User: Which surface does this nanobody cover on its target, a HicB family antitoxin from a type II toxin-antitoxin system of a Chloroflexota bacterium?

Target: MKRSLDDYLSLRYEFHVIPDPDGLPAYVVLFPDLPGCLTQVERLDEVIPMAEDVRRLWLETAYEQGLEIPLPGSQAAAQLAST

Starting nanobody: QVQLQESGGGLVQAGGSLRLSCAASGGDVIIFFMAWFRQAPGKAREFAAGIHTVRGTTDYEDSVKGRFTISRDNAKNTMYLQMNSLKPEDTAVYYCAASSRVALSNPSDESEYEYWGKGTQVTVSS

Modelled complex:
């Protein structure tokens, strides 16, 4: 039985907050398990709301299009295996 | 891998109209942004119009606002550029571009787009 959209929306995907080395925009917010799911913010207090916004948009769109959605930790496990 | 194919270019008299199409195919990634860039003879390539494929929001370079309309048919995975009131300065190779990023810092910056078509020539005669 495949997971529902609500099941995916309930999964806990890690995200990384990376300072921009060039100083603009100030931070990159990135979901390593969700390819293309990233955004850029100016202030640290924008991180959580923007991370939630792009995560939800990515998952909803992938689900609607019938694409395979990676599980949390899938990219981290693949990275460890390659090193 | 995502492939982009432009069509609809050609020769048209000033004041005329053309409709460009860009069909996206292949790939197992989500395309969140599509855009048209253009390169006139002897000039740098510049942004013309862009669209967010899910939110439907659009953006236009100032010189084409009110004359060009970008749209997308999600069922056909195809983007369109309706170009009305064409001027000789609109003469250029028009490129379709696409991005798999869910959000862009600057939708008019070509470095934000990962996938590119080969371009289609638009020539507007006086």
């Amino acid at each position: 039985m495949k997971r529902s959209l609500d099941d995916y929306l309930s999964l806990r995907y890690e995200f990384h907050v990376i300072p921009d080395p060039d100083g603009l925009p100030a931070y990159v917010v990135l979901f390593p398990d969700l390819p293309g799911c990233l955004t850029q913010v100016e202030r640290l207090d924008e991180v959580i709301p923007m991370a939630e916004d792009v995560r939800r948009l990515w998952l909803e769109t992938a689900y609607e299009q019938g694409l395979e959605i990676p599980l949390p930790g899938s990219q981290a496990a693949a990275q460890l295996a390659s090193t | 891998q995502v492939q982009l194919q432009e069509s609809g270019g050609g020769l048209v008299q000033a004041g005329g109209s053309l409709r460009l199409s860009c069909a996206a195919s292949g790939g197992d990634v989500i395309i969140f942004f599509m855009a048209w860039f253009r390169q006139a003879p002897g000039k740098a390539r510049e942004f013309a119009a862009g669209i967010h494929t899910v939110r439907g929001t659009t953006d236009y370079e100032d010189s084409v606002k009110g004359r060009f309309t970008i749209s997308r048919d999600n069922a056909k995975n195809t983007m369109y550029l309706q170009m009305n009131s064409l001027k000789p300065e609109d003469t250029a190779v028009y490129y379709c571009a696409a991005s798999s990023r869910v959000a862009l810092s600057n939708p008019s910056d070509e470095s934000e787009y990962e996938y590119w078509g080969k371009g289609t020539q638009v020539t507007v005669s006086s």

Advisor: It covers a largely hydrophobic helical face around target Leu57, Trp58 and Thr61, plus the neighboring loop and strand from Gly36 to Gln40. The binder's CDR1 and CDR2 loops rest on the helix, while CDR3 reaches both helix and strand. Numbering is sequential along each chain, without an antibody scheme. All structures and outcomes here are computed predictions about the interface, not measurements.

User: Binder Ile30, in CDR1, lies against target Trp58, Thr61, Ala62 and Leu67. What does I30T do?

Advisor: It is predicted to destabilize the complex greatly. The mutant has no reliable pose, but threonine is probably too small and polar for this hydrophobic patch.

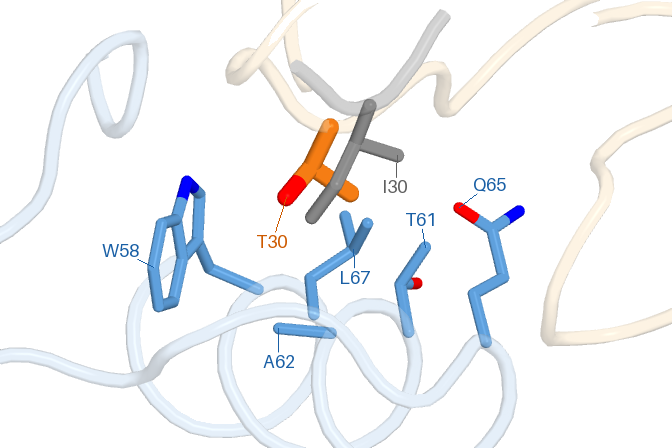
I30T, with the old side chain gray, the new one orange, and target residues including Trp58, Thr61 and Leu67 blue. These views use one predicted model apiece and draw its polar contacts as dashes; the text counts only contacts that most of the models share.

User: What about D109S? Binder Asp109, in CDR3, has no consistent contact with the target.

Advisor: Predicted affinity is about the same. Serine makes no lasting contact either, so the starting design stays.

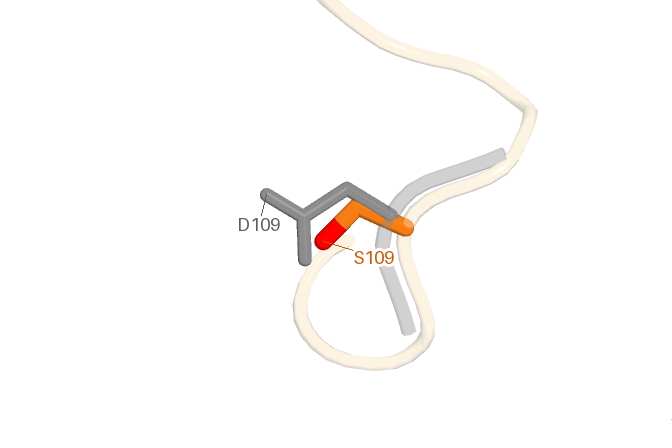
D109S, with no target residue close enough to draw.

User: Binder Arg101, in CDR3, rests on target Leu38. How does R101K fare?

Advisor: This mutation is expected to enhance affinity, and it is carried forward. Lysine keeps the Leu38 contact, and binder Val102 now reaches target Trp58. Removing the broad guanidinium group may let the loop settle closer.

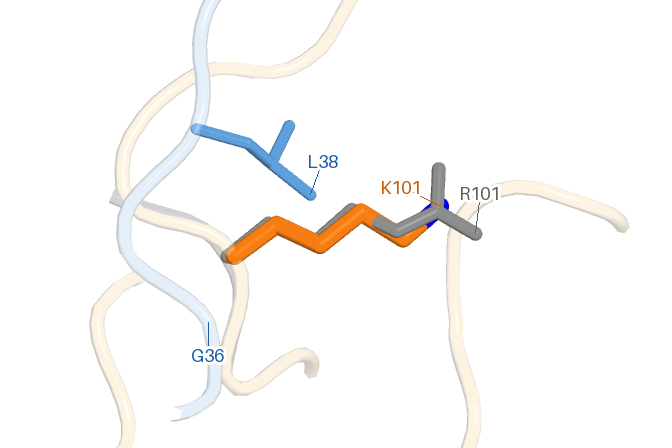
R101K beside target Gly36 and Leu38.

User: In CDR1, binder Phe32 covers target Leu57, Trp58 and Thr61. What happens with F32H?

Advisor: Predicted affinity is far lower than for the best design so far. No dependable pose emerges, though histidine's smaller, more polar ring plausibly suits this nonpolar surface poorly.

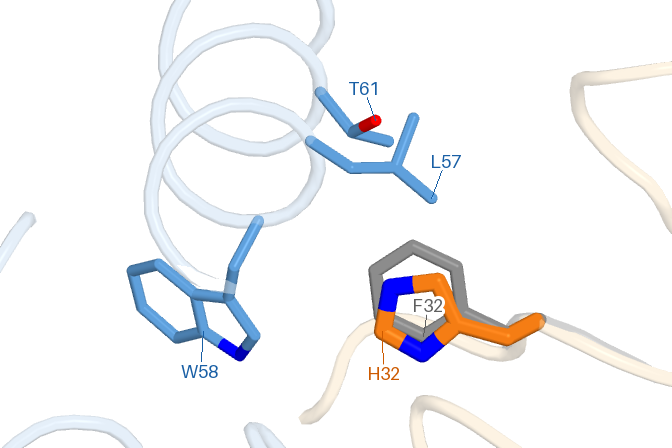
F32H laid onto the earlier design's pose, beside target Leu57, Trp58 and Thr61.

User: Binder Val102, in CDR3, touches target Cys37, Val54, Leu57 and Trp58, and shares a backbone hydrogen bond with Gly36. And V102G?

Advisor: It is expected to reduce affinity sharply, and its placement is uncertain. Glycine likely leaves the space between helix and strand empty while loosening the loop.

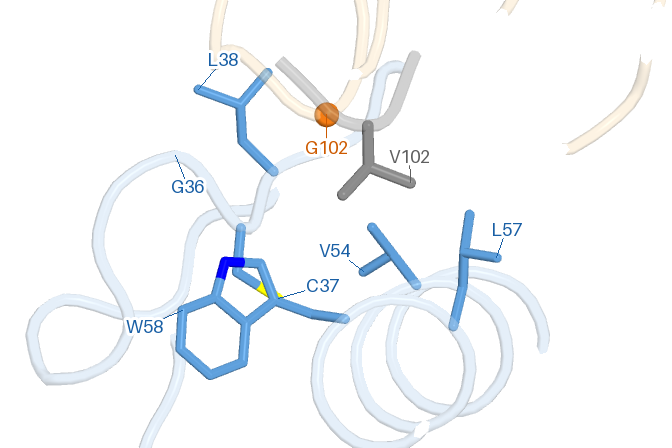
V102G amid target Gly36, Cys37, Val54, Leu57 and Trp58.

User: What if that same valine becomes proline, V102P?

Advisor: Predicted affinity is lower. Proline still meets target Cys37, Val54 and Leu57, but loses Trp58 and the Gly36 bond. Binder Ala103 trades its packing against target Thr39 for a backbone hydrogen bond. Proline has no backbone NH to donate, which may explain the cost.

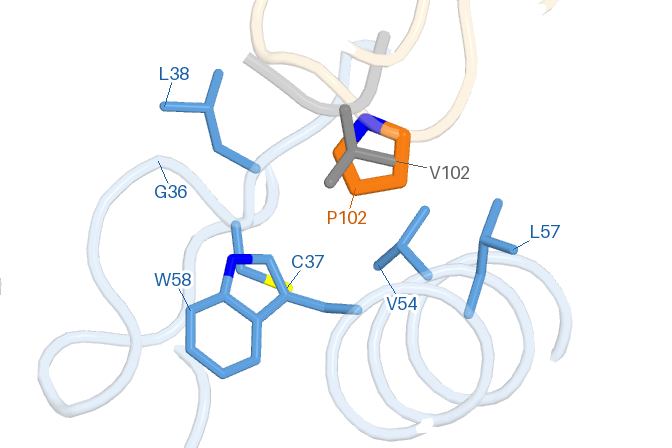
V102P amid target Gly36, Cys37, Val54, Leu57 and Trp58.

User: Next door, binder Ala103 sits against target Thr39. What does A103S do?

Advisor: It is predicted to stabilize the complex, and joins R101K in the best design so far. Serine keeps the Thr39 contact and adds backbone and side-chain hydrogen bonding with target Gln40. A small hydroxyl side chain seems well matched to this polar part of the strand.

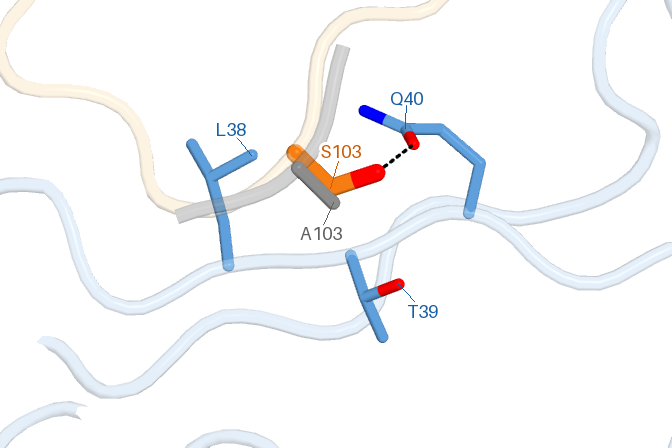
A103S beside target Leu38, Thr39 and Gln40.

User: Binder Leu104, in CDR3, only grazes target Gln40. How about L104Y?

Advisor: A large drop in affinity is predicted. Tyrosine also just brushes Gln40, and binder Arg55 gains contact with target Leu57, but binder Ser103 loses its hydrogen bonds to Gln40. The bulky ring may shift the loop.

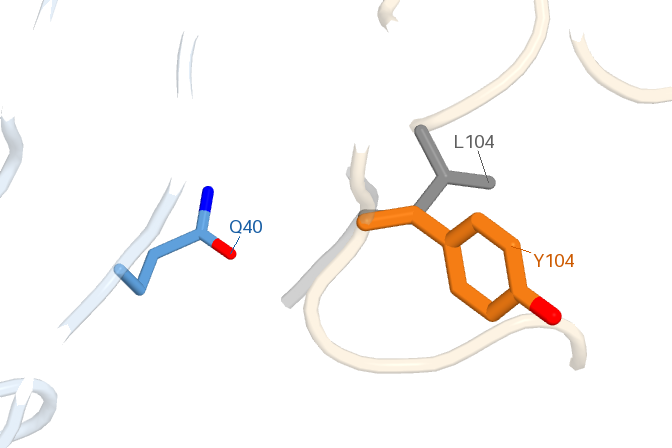
L104Y beside target Gln40.

User: The binder's own Val54, in CDR2, leans on target Leu57. What comes of V54A?

Advisor: Expected affinity hardly moves, so valine stays. Alanine still reaches Leu57, as binder Arg55 now does, suggesting that valine's extra bulk is dispensable.

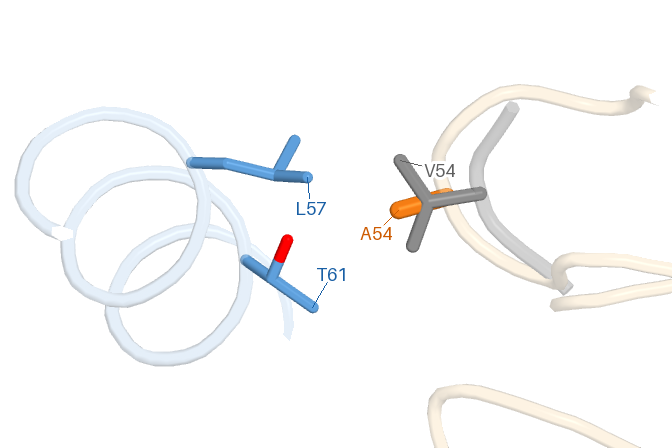
Binder V54A beside target Leu57 and Thr61.

User: Back at binder Phe32, over target Leu57, Trp58 and Thr61, what does F32D do?

Advisor: It is predicted to destabilize the complex severely, with no trustworthy pose. Aspartate presumably gives up the ring's packing and brings a charge that is costly to bury.

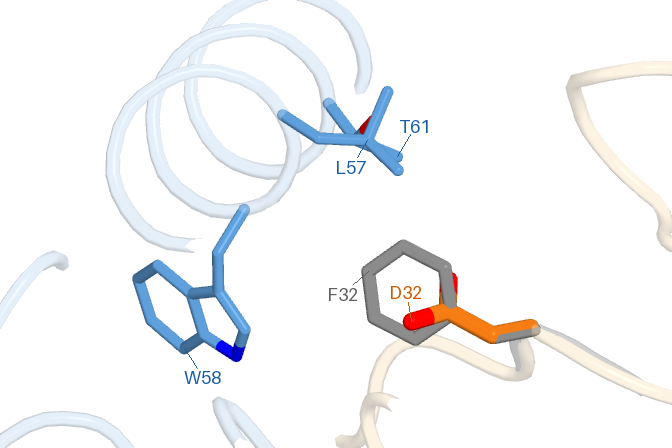
F32D laid onto the earlier design's pose, beside target Leu57, Trp58 and Thr61.

User: Binder Lys101 contacts target Leu38. And with K101H?

Advisor: Predicted affinity is similar, and lysine is retained. Histidine keeps the Leu38 contact, while binder Arg55 picks up target Leu57. Fit may matter more here than a full positive charge.

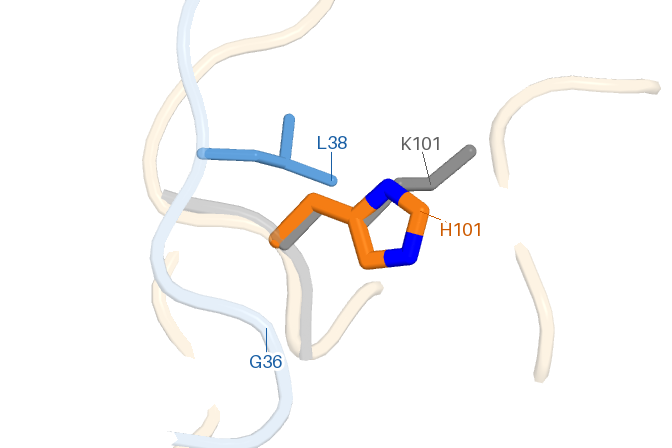
K101H beside target Gly36 and Leu38.

User: Binder Ser105, in CDR3, now only skims target Pro25 and Gln40. What about S105V?

Advisor: The complex is predicted to be about as stable, so serine stays. Valine sits more closely against both residues, but packing at this spot apparently adds little.

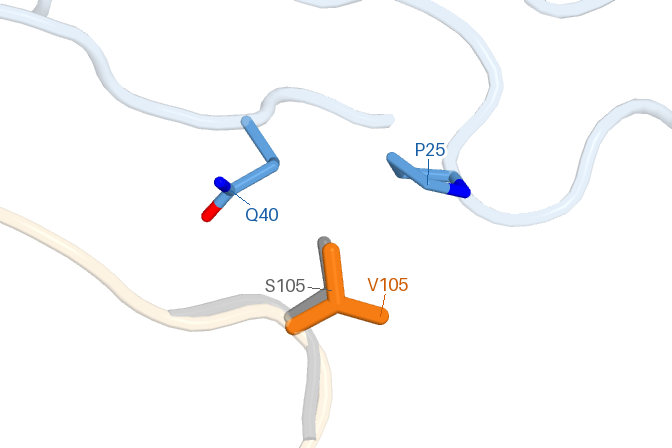
S105V beside target Pro25 and Gln40.

User: How does F32L fare, replacing the binder's ring on target Leu57, Trp58 and Thr61?

Advisor: Predicted affinity is much lower, and the mutant cannot be placed with confidence. Hydrophobicity alone seems insufficient, perhaps because leucine lacks a broad, flat face.

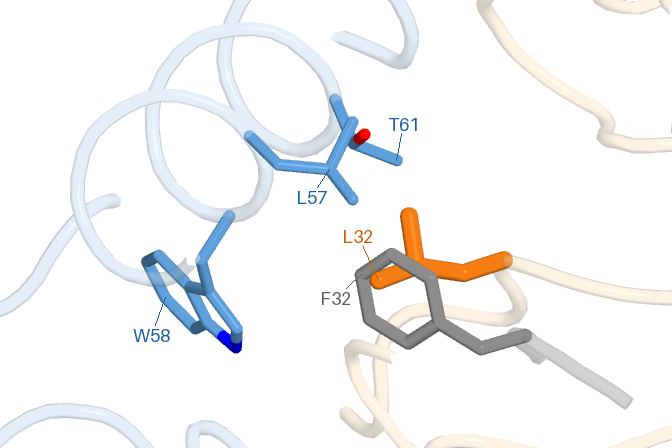
F32L beside target Leu57, Trp58 and Thr61.

User: And V54L, at the binder valine touching target Leu57?

Advisor: That is expected to reduce affinity greatly. There is no reliable pose to inspect, but since alanine is tolerated, the longer leucine may crowd the helix.

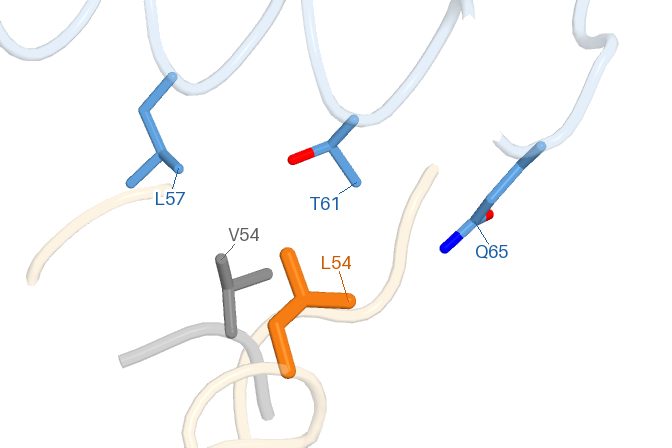
Binder V54L beside target Leu57, Thr61 and Gln65.

User: Binder Ser100, in CDR3, has only glancing contact with target Pro35 and Gly36. What does S100D change?

Advisor: Very little in predicted affinity, and it is not kept. Aspartate stays just as peripheral, probably leaving its charge in water.

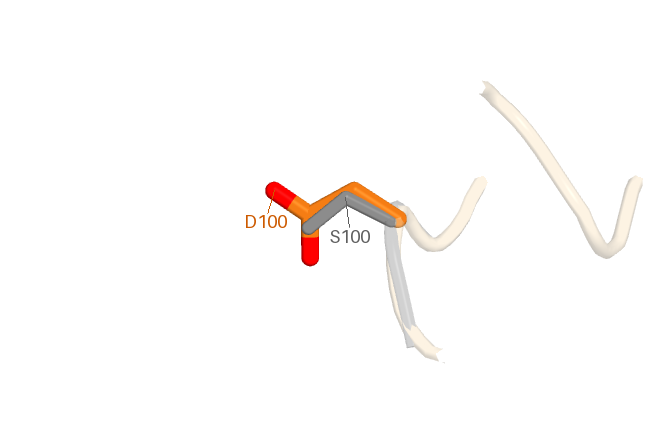
S100D, with no target residue close enough to draw.

User: What of F32W, again at the binder phenylalanine on target Leu57, Trp58 and Thr61?

Advisor: Predicted affinity is level with the best design so far, which keeps phenylalanine. Tryptophan covers the same residues, although binder Val54 loses touch with Leu57. A large, mostly nonpolar aromatic ring appears to be what this position needs.

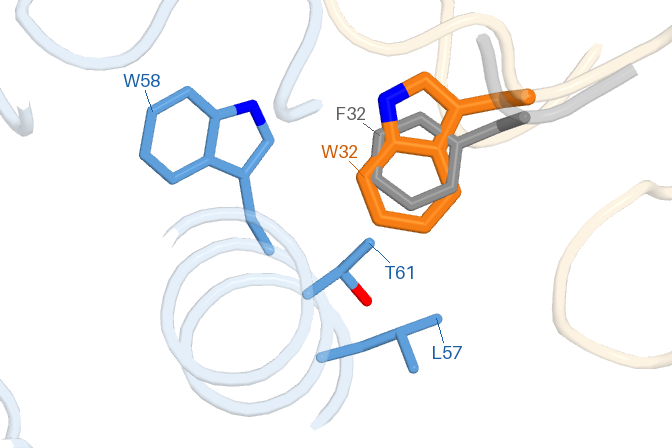
F32W beside target Leu57, Trp58 and Thr61.

User: And F32A, at the same helix contact?

Advisor: It is predicted to destabilize the complex strongly. Alanine makes no sustained contact, and binder Ser103 loses its bonds to target Gln40. Binder Ile31 gains a backbone hydrogen bond to target Gln65, and binder His52 and Arg55 meet target Leu57, but these apparently cannot replace the ring.

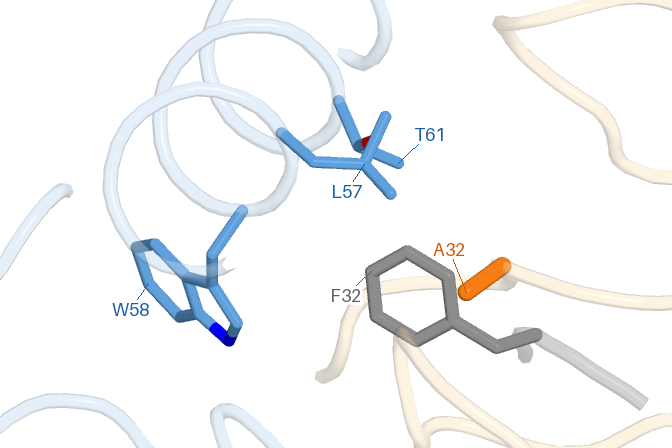
F32A beside target Leu57, Trp58 and Thr61.

User: What does L104E do to the binder leucine that brushes target Gln40?

Advisor: Expected affinity falls steeply. Glutamate has no persistent target contact, and binder Ser103 again loses its bonds to Gln40. Tyrosine causes the same loss, so leucine may support the loop shape that positions Ser103.

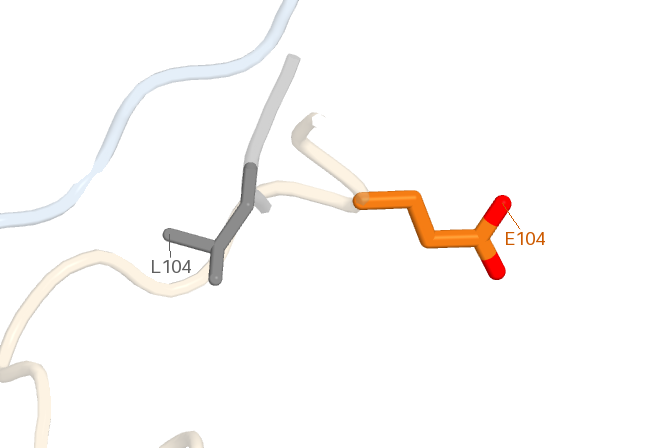
L104E, with the old binder laid onto the new pose and no target residue close enough to draw.

User: In the best design so far, binder Val102 bonds to the backbone of target Gly36 and touches target Val54 and Trp58. What about V102T?

Advisor: Predicted affinity is higher, and the mutation is kept. Threonine preserves the backbone bond, adds hydrogen bonds to the backbone of target Gly36 and Leu38, and nestles against target Cys37, Val54, Leu57 and Trp58. Binder His52 also gains contact with Leu57. Threonine likely fills the space as valine does while offering a hydroxyl to nearby backbone groups.

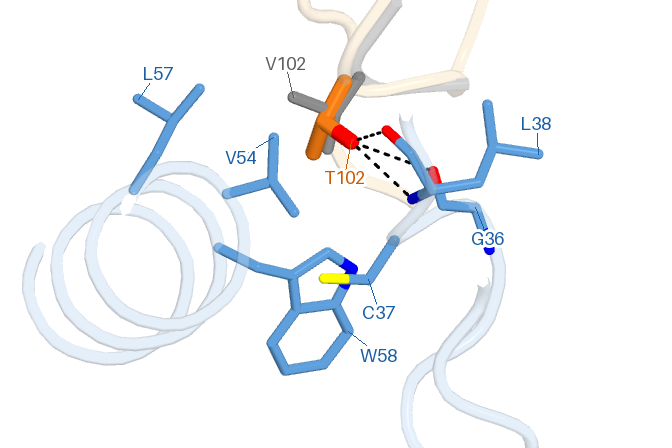
V102T amid target Gly36, Cys37, Leu38, Val54, Leu57 and Trp58.

User: Which design is best overall?

Advisor: R101K/V102T/A103S, with a confidently modelled interface and far higher predicted affinity than the start.

Final nanobody: QVQLQESGGGLVQAGGSLRLSCAASGGDVIIFFMAWFRQAPGKAREFAAGIHTVRGTTDYEDSVKGRFTISRDNAKNTMYLQMNSLKPEDTAVYYCAASSKTSLSNPSDESEYEYWGKGTQVTVSS

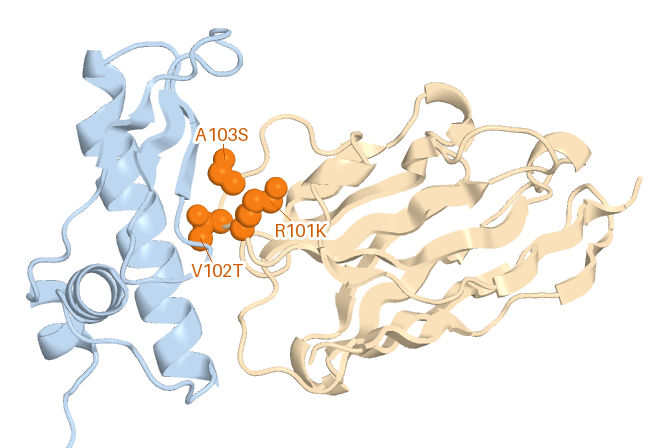
The final complex, with the target pale blue, the binder pale orange and the changed side chains as orange spheres.

User: What does this target want from a binder?

Advisor: The predictions favor hydrophobic cover on the helix and hydrogen bonds along the neighboring loop and strand. On the helix, that means a nonpolar side chain like isoleucine at binder position 30, phenylalanine or tryptophan at 32, and a compact valine or alanine at 54. Binder Arg55 forms a salt bridge with target Asp53, though no mutant tests its value.

In the binder's CDR3, they favor lysine or histidine at 101, threonine at 102 to combine packing with hydrogen bonding, and serine at 103 to engage target Gln40. Binder Leu104 is worth keeping despite its scant contact, whereas positions 100, 105 and 109 accept the mutations tried without gain.

They argue against a small polar residue at binder position 30, a smaller or charged one at 32, leucine's extra length at 54, glycine or proline at 102, and replacements at 104 that disturb the hydrogen bonds of Ser103.